Nanobody variants against CutA

The target was the divalent-cation tolerance protein CutA from Alphaproteobacteria.

Target sequence: MSMTAILTNCPDEAAADAIAEGLILARLAACANRYAPIRSLYHWQGTVAQESEVPLLLKTRPELADRAEAEIRRLHPYDCPPILRIAMEANADFLDWIRAETSG

Starting nanobody, numbered sequentially along the chain: EVQLLESGGGEVQPGGSLRLSCAASGFTVSTNTMHWYRQAPGKQREWVSTIRPDGIIIYASSVKGRFTISRDNAKNTLYLQMSSLRAEDTAVYYCAKNPEGKSFSIRDAYWGQGTLVTVKP

Predicted complex (target, then binder):
Amino acid sequence: MSMTAILTNCPDEAAADAIAEGLILARLAACANRYAPIRSLYHWQGTVAQESEVPLLLKTRPELADRAEAEIRRLHPYDCPPILRIAMEANADFLDWIRAETSG
Amino acid sequence: EVQLLESGGGEVQPGGSLRLSCAASGFTVSTNTMHWYRQAPGKQREWVSTIRPDGIIIYASSVKGRFTISRDNAKNTLYLQMSSLRAEDTAVYYCAKNPEGKSFSIRDAYWGQGTLVTVKP
Repeated sequence: MSMTAILTNCPDEAAADAIAEGLILARLAACANRYAPIRSLYHWQGTVAQESEVPLLLKTRPELADRAEAEIRRLHPYDCPPILRIAMEANADFLDWIRAETSG
Repeated sequence: EVQLLESGGGEVQPGGSLRLSCAASGFTVSTNTMHWYRQAPGKQREWVSTIRPDGIIIYASSVKGRFTISRDNAKNTLYLQMSSLRAEDTAVYYCAKNPEGKSFSIRDAYWGQGTLVTVKP
């Protein structure tokens, strides 16, 4: 038994909280972790851009990953949000809890 | 040239209402992802609401149920109807358009000059 974490960067805390609430209330994720702001560095229009972003980690069943991604894309303020999937192992009782909270 | 001009800000009592407008030129509002942001004194700019070309609308939890984003395609204008205003809603409100092309951020978004909303204690 495994789980999928989904990582997406948000423009600020309010956007991250709206996405987290949407996914949790729809039971498309069992939990959401909003992290402290980070500095993002990337190439943009020929220059190196910098900005502050808020990472959001969602934990769900692997079979819900497609539906969770679709809902994150719907709620996300970016036109092309990064929505990264991470396959994970975890302790069995935590995996059981994830399955229970995403069965609704 | 992309331009965004906010208006409709002002002073209001708690529980009151205001309607903000954002007149857009140089692009079509209905085919772009559009946002409202706000910045309270001494704080970072905070996302408030988004409307997508397909009509999907999202709100920050702090304003859900009190604010309504909309657009008038004939006037190429974005609106924010604010009701049940509270002291914590006091801020400069900004209209924003996402950057050109598919973007992974709003860093180079187009921003208006802002309009001040003050909710008196």

All structures and binding effects described here were predicted by a model, and none was measured in an experiment.

Variant 1. The swap p.Asn98Leu, in CDR3, was far inferior by the score to the template (the best design so far, here the starting nanobody). Binder Asn98 had hydrogen-bonded to target Asp79 and the backbone of Pro77, whereas the leucine variant could not be placed reliably. A branched, nonpolar side chain may have fitted poorly beside this target loop.

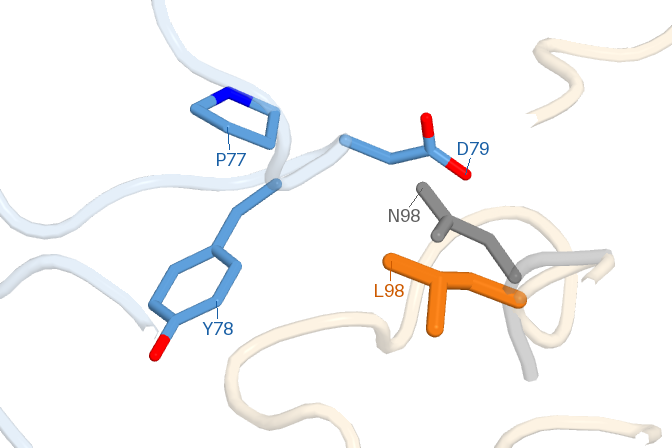
The swap p.Asn98Leu, with the old side chain in gray, the new one in orange and target Pro77, Tyr78 and Asp79 in blue. Here and below, any dashes link polar atoms that lie close in one sampled model; only those that persist from model to model count as bonds in the text.

Variant 2. In CDR2, p.Arg52Asn was computed to be unfavorable. Binder Arg52 had formed hydrogen bonds to the backbone of target His76 and Tyr78, and no dependable binding geometry emerged with asparagine. Although asparagine can donate hydrogen bonds, it probably lacked the necessary reach and positive charge.

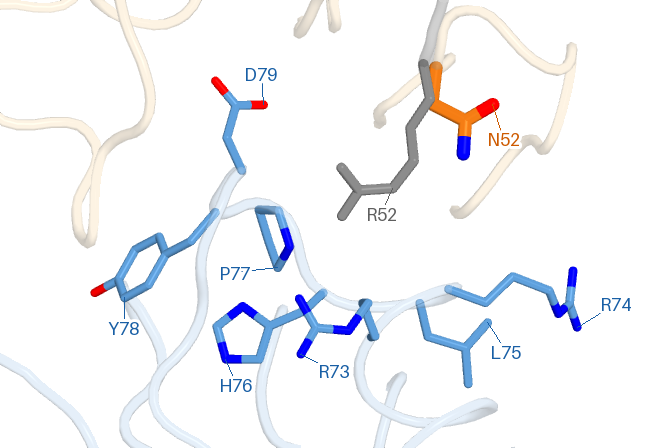
The swap p.Arg52Asn beside target residues Arg73 through Asp79.

Variant 3. The CDR1 swap p.His35Tyr was computed to be strongly unfavorable. Binder His35 had rested against target Pro77. The larger tyrosine ring may have crowded that proline, though the modelled complex was too uncertain to show this.

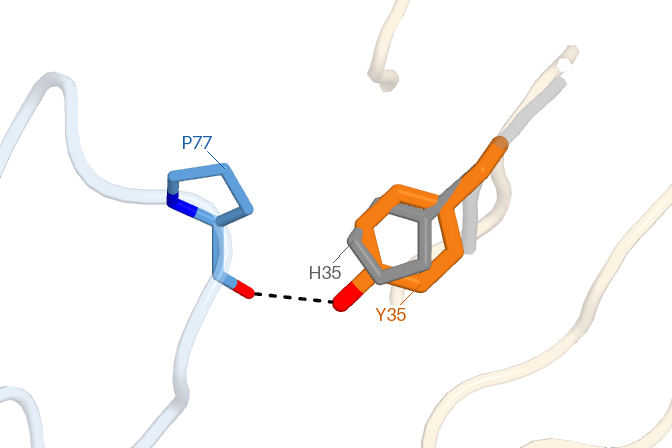
The swap p.His35Tyr with target Pro77.

Variant 4. With p.Arg52Ser, the design was far inferior to the template by the score. Its position on the target was unresolved. Short, neutral serine presumably could not span the gap that arginine had crossed to the backbone of target His76 and Tyr78.

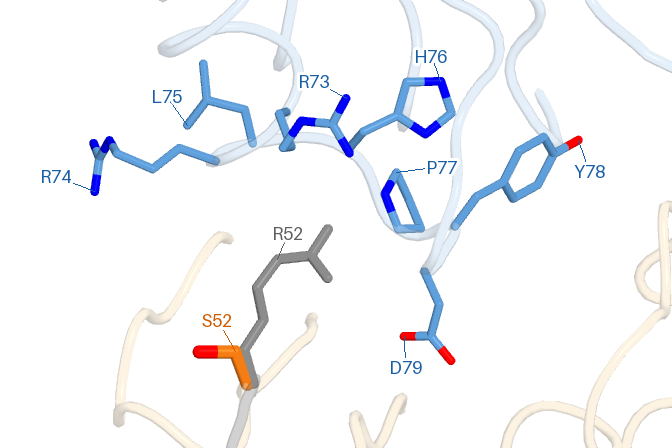
The p.Arg52Ser variant laid onto the template's pose, with target Arg73 through Asp79.

Variant 5. A strongly unfavorable effect was computed for p.Thr33Ala in CDR1. Binder Thr33 had hydrogen-bonded to target Asp79, and the variant had no trustworthy bound arrangement. Alanine has no hydroxyl to offer a carboxylate, which suggested that this small polar contact mattered.

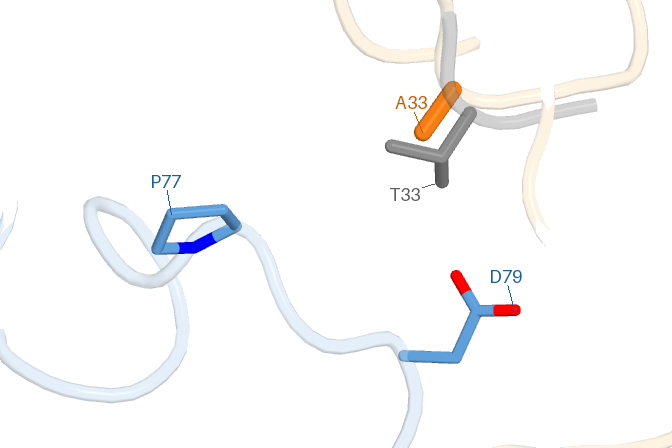
The swap p.Thr33Ala near target Pro77 and Asp79.

Variant 6. The CDR3 swap p.Ser105Tyr was about level with the template by the score and was not kept. Binder Ser105 had hydrogen-bonded to target Tyr42 and Glu51 and touched Tyr78, while the tyrosine lay against target Ser40, Tyr42 and Glu53. New hydrogen bonds also joined binder Arg52 to the target Arg73 backbone and binder Asp108 to target Tyr42. The gains and losses appeared to cancel.

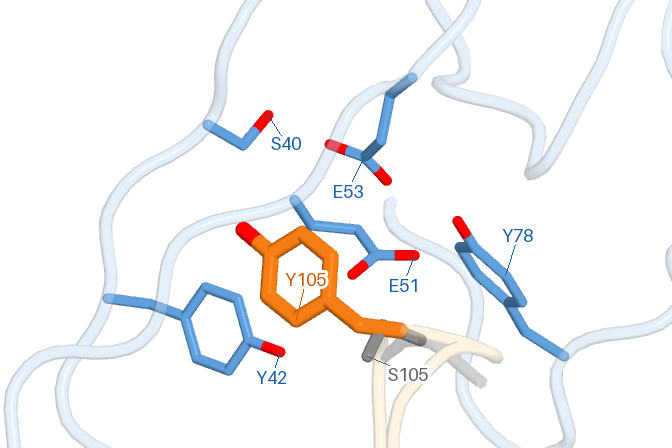
The swap p.Ser105Tyr among target Ser40, Tyr42, Glu51, Glu53 and Tyr78.

Variant 7. By the score, p.Tyr59Ile in CDR2 was inferior to the template. Binder Tyr59 had only grazed target Ala18, and the variant's placement was uncertain. The contacts did not explain this result.

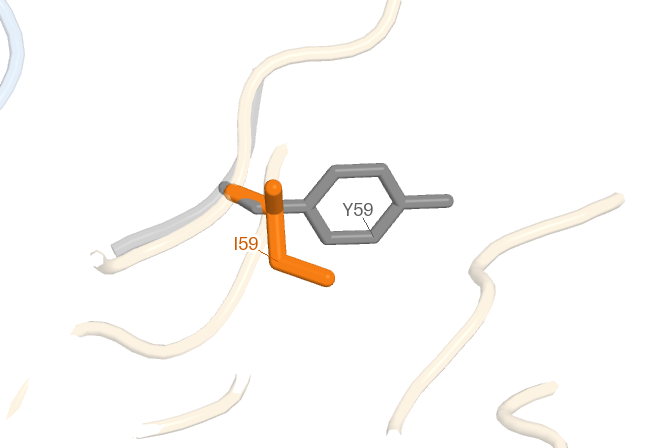
The swap p.Tyr59Ile, with no target residue close enough to be drawn.

Variant 8. Also in CDR2, p.Thr50Glu was computed to be highly unfavorable. Binder Thr50 had made only marginal contact with target Pro77, and glutamate yielded no credible complex. There may have been too little room or water near the proline for a longer, charged side chain.

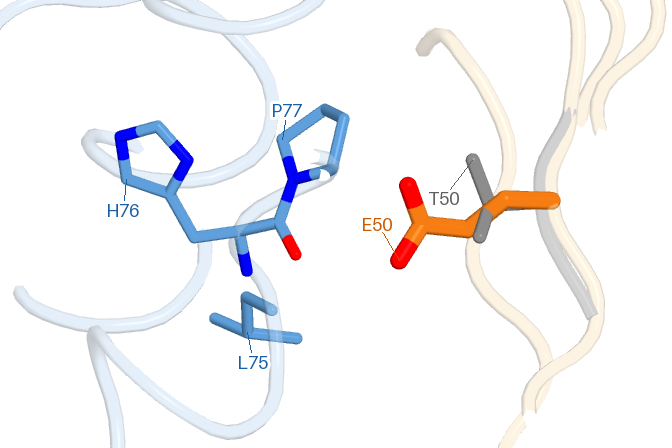
The p.Thr50Glu variant laid onto the template's pose, with target Leu75, His76 and Pro77.

Variant 9. The swap p.Asn98Lys left the design far inferior by the score. Lysine might in principle have replaced asparagine's hydrogen bond to target Asp79 with a salt bridge, but no reliable binding mode was found. As with leucine, the side chain may have needed more space than the site allowed.

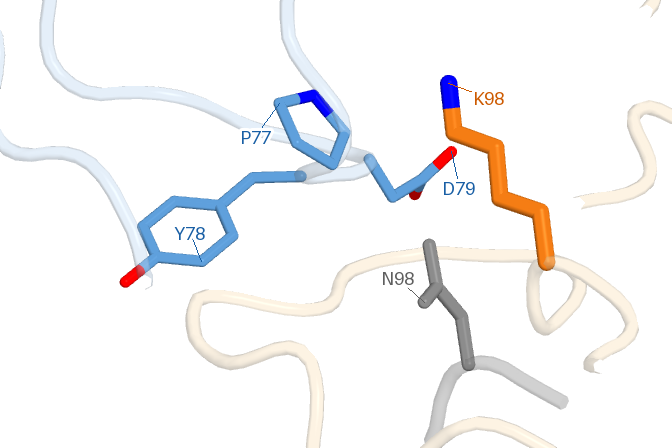
The swap p.Asn98Lys beside target Pro77, Tyr78 and Asp79.

Variant 10. The computed effect of p.Arg52Met was strongly unfavorable. The variant's contacts could not be assigned with confidence. Methionine is long and flexible but cannot reproduce arginine's hydrogen bonds to the target backbone, so length alone seemed insufficient.

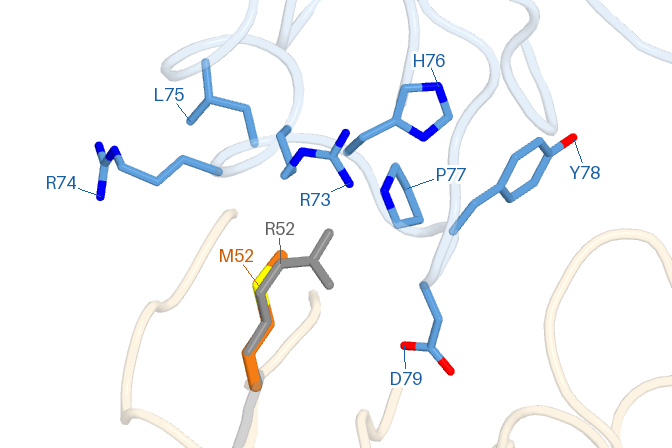
The p.Arg52Met variant superimposed on the template's pose, with target Arg73 through Asp79.

Variant 11. At the same position, p.Arg52Trp was far inferior by the score. The model did not settle on a complex. A rigid, neutral indole was probably a poor substitute for a flexible cation among the target's backbone carbonyls.

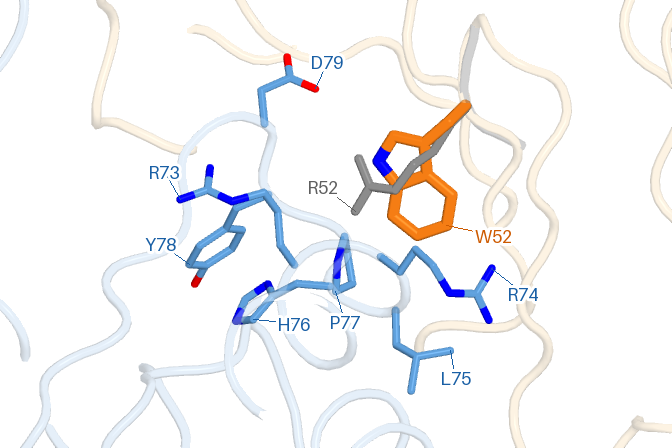
The p.Arg52Trp variant laid onto the template's pose, beside target Arg73 through Asp79.

Variant 12. The swap p.Thr50Arg was computed to be very unfavorable, and the starting design remained the template. Threonine's light contact with target Pro77 gave way to an ill-defined interface. Since long side chains of both charges fared badly, crowding or charge burial seemed a likelier cause than the sign of the charge.

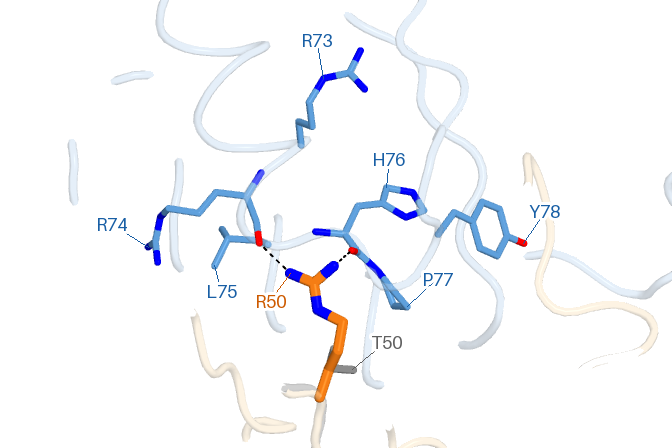
The swap p.Thr50Arg with target Arg73 through Tyr78.

Variant 13. In CDR3, p.Asp108His was far superior by the score, and this variant became the template. Binder Asp108 had hydrogen-bonded to target Trp44, whereas histidine hydrogen-bonded to target Tyr42 and nestled against both aromatic residues. A polar ring plausibly suited this patch better than a carboxylate because it combined packing with hydrogen bonding. Other shifts may have contributed: binder Arg52 gained a hydrogen bond to the target Arg73 backbone and a salt bridge with Asp79, and binder Phe104 moved its contact from target Cys80 to Tyr42.

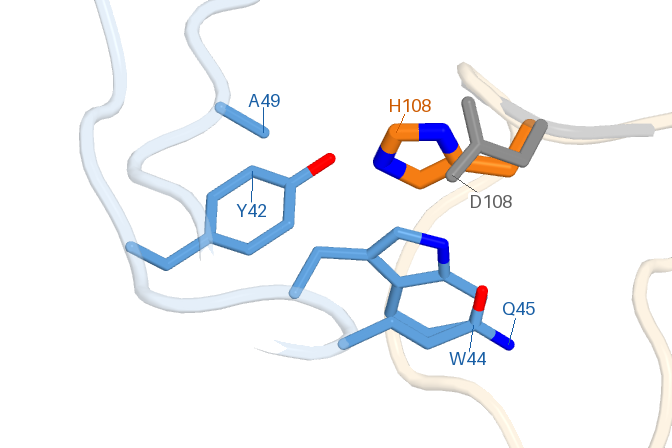
The swap p.Asp108His among target Tyr42, Trp44, Gln45 and Ala49.

Variant 14. Against the new template, p.Asn98Phe was computed to be strongly unfavorable. Phenylalanine leaned on target Tyr78 in place of asparagine's bonds to Pro77 and Asp79. Binder Phe104 also engaged target Tyr78, binder Ile106 lost contact with it, and binder His108 added a hydrogen bond to target Trp44. Bulk at position 98 apparently rearranged CDR3 at a cost the new contacts did not repay.

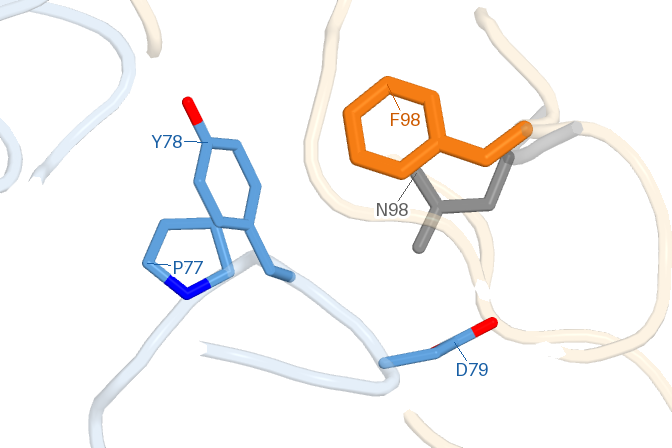
The swap p.Asn98Phe near target Pro77, Tyr78 and Asp79.

Variant 15. The swap p.Asn98Ser was computed to be favorable and joined His108 in the template. Serine only brushed target Asp79, giving up asparagine's hydrogen bonds, and binder Arg52 lost its salt bridge to that residue. Meanwhile, binder Ile58 gained contact with target His76 and Pro77. Taken with leucine, lysine and phenylalanine, this suggested that small size mattered more at position 98 than hydrogen bonding, perhaps by letting the target loop settle against CDR2.

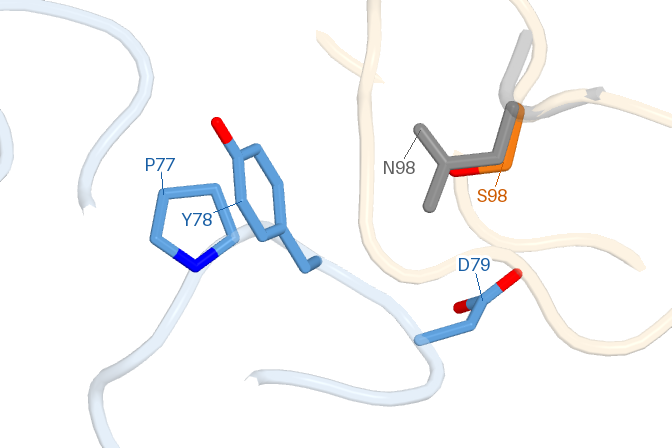
The swap p.Asn98Ser with target Pro77, Tyr78 and Asp79.

Variant 16. With p.Pro99Ser in CDR3, the design was inferior by the score, so proline stayed. Both side chains touched target Trp44, leaving the difference unexplained by contacts. Proline's rigid ring may have helped hold the binder loop in shape.

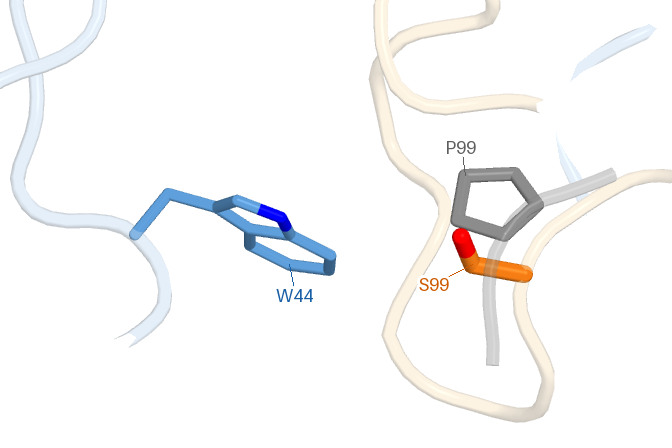
The swap p.Pro99Ser beside target Trp44.

Variant 17. The CDR2 swap p.Arg52Lys was superior by the score and was carried forward. In the template, binder Arg52 had hydrogen-bonded to the backbone of target Arg73, Arg74 and His76 and rested against Arg74. Lysine kept those bonds without the packing, and a backbone hydrogen bond between binder Ser103 and target Asp79 disappeared. A long, positive side chain likely suited the exposed carbonyls at the end of this target helix, consistent with the results for all the neutral replacements. The contacts did not show why lysine surpassed arginine.

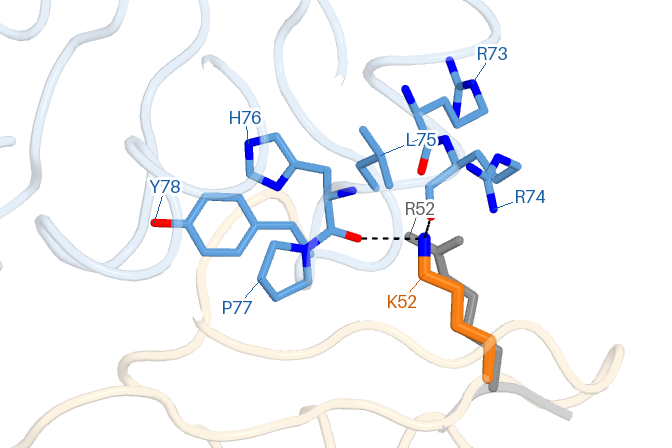
The swap p.Arg52Lys beside target Arg73 through Tyr78.

The best design overall combined p.Arg52Lys, p.Asn98Ser and p.Asp108His. It was far superior to the start by the score, and its interface was predicted with confidence.

Final sequence: EVQLLESGGGEVQPGGSLRLSCAASGFTVSTNTMHWYRQAPGKQREWVSTIKPDGIIIYASSVKGRFTISRDNAKNTLYLQMSSLRAEDTAVYYCAKSPEGKSFSIRHAYWGQGTLVTVKP

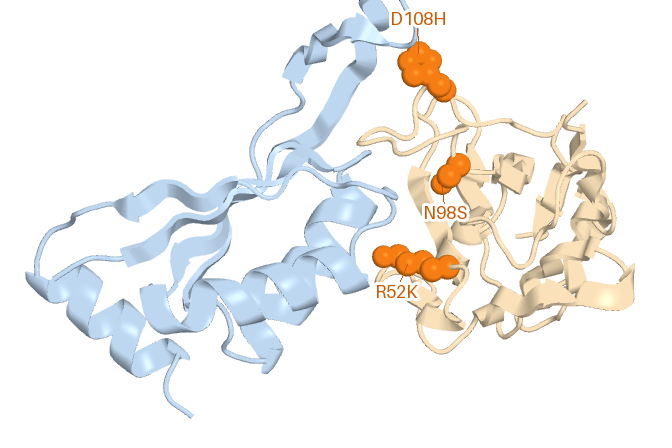
The whole final complex, with the target in pale blue, the binder in pale orange and the side chains that differ from the start as orange spheres.

The predictions favored a binder fitted closely around target Arg73 through Cys80. On the binder, that meant a long cation at position 52, preferably lysine, for the target backbone, the Thr33 hydroxyl for target Asp79, and His35 against target Pro77. Small polar residues were preferred at binder positions 50 and 98. At the target's Tyr42 and Trp44 patch, the predictions favored histidine at binder position 108 alongside Pro99, while position 105 accepted either serine or tyrosine.

Other modelled contacts went untested. Binder Trp47 lay against target Ala14, Ala15, Ala18 and Pro77, binder Ile56 and Ile58 covered target Arg74 through Pro77, and hydrogen bonds linked binder Ser61 to target Glu21 and the binder Ser103 backbone to target Cys80. The swaps predicted to weaken binding, and so the ones to avoid, were neutral residues at binder position 52, larger side chains at 35, 50 and 98, and the tested replacements of Thr33, Tyr59 and Pro99.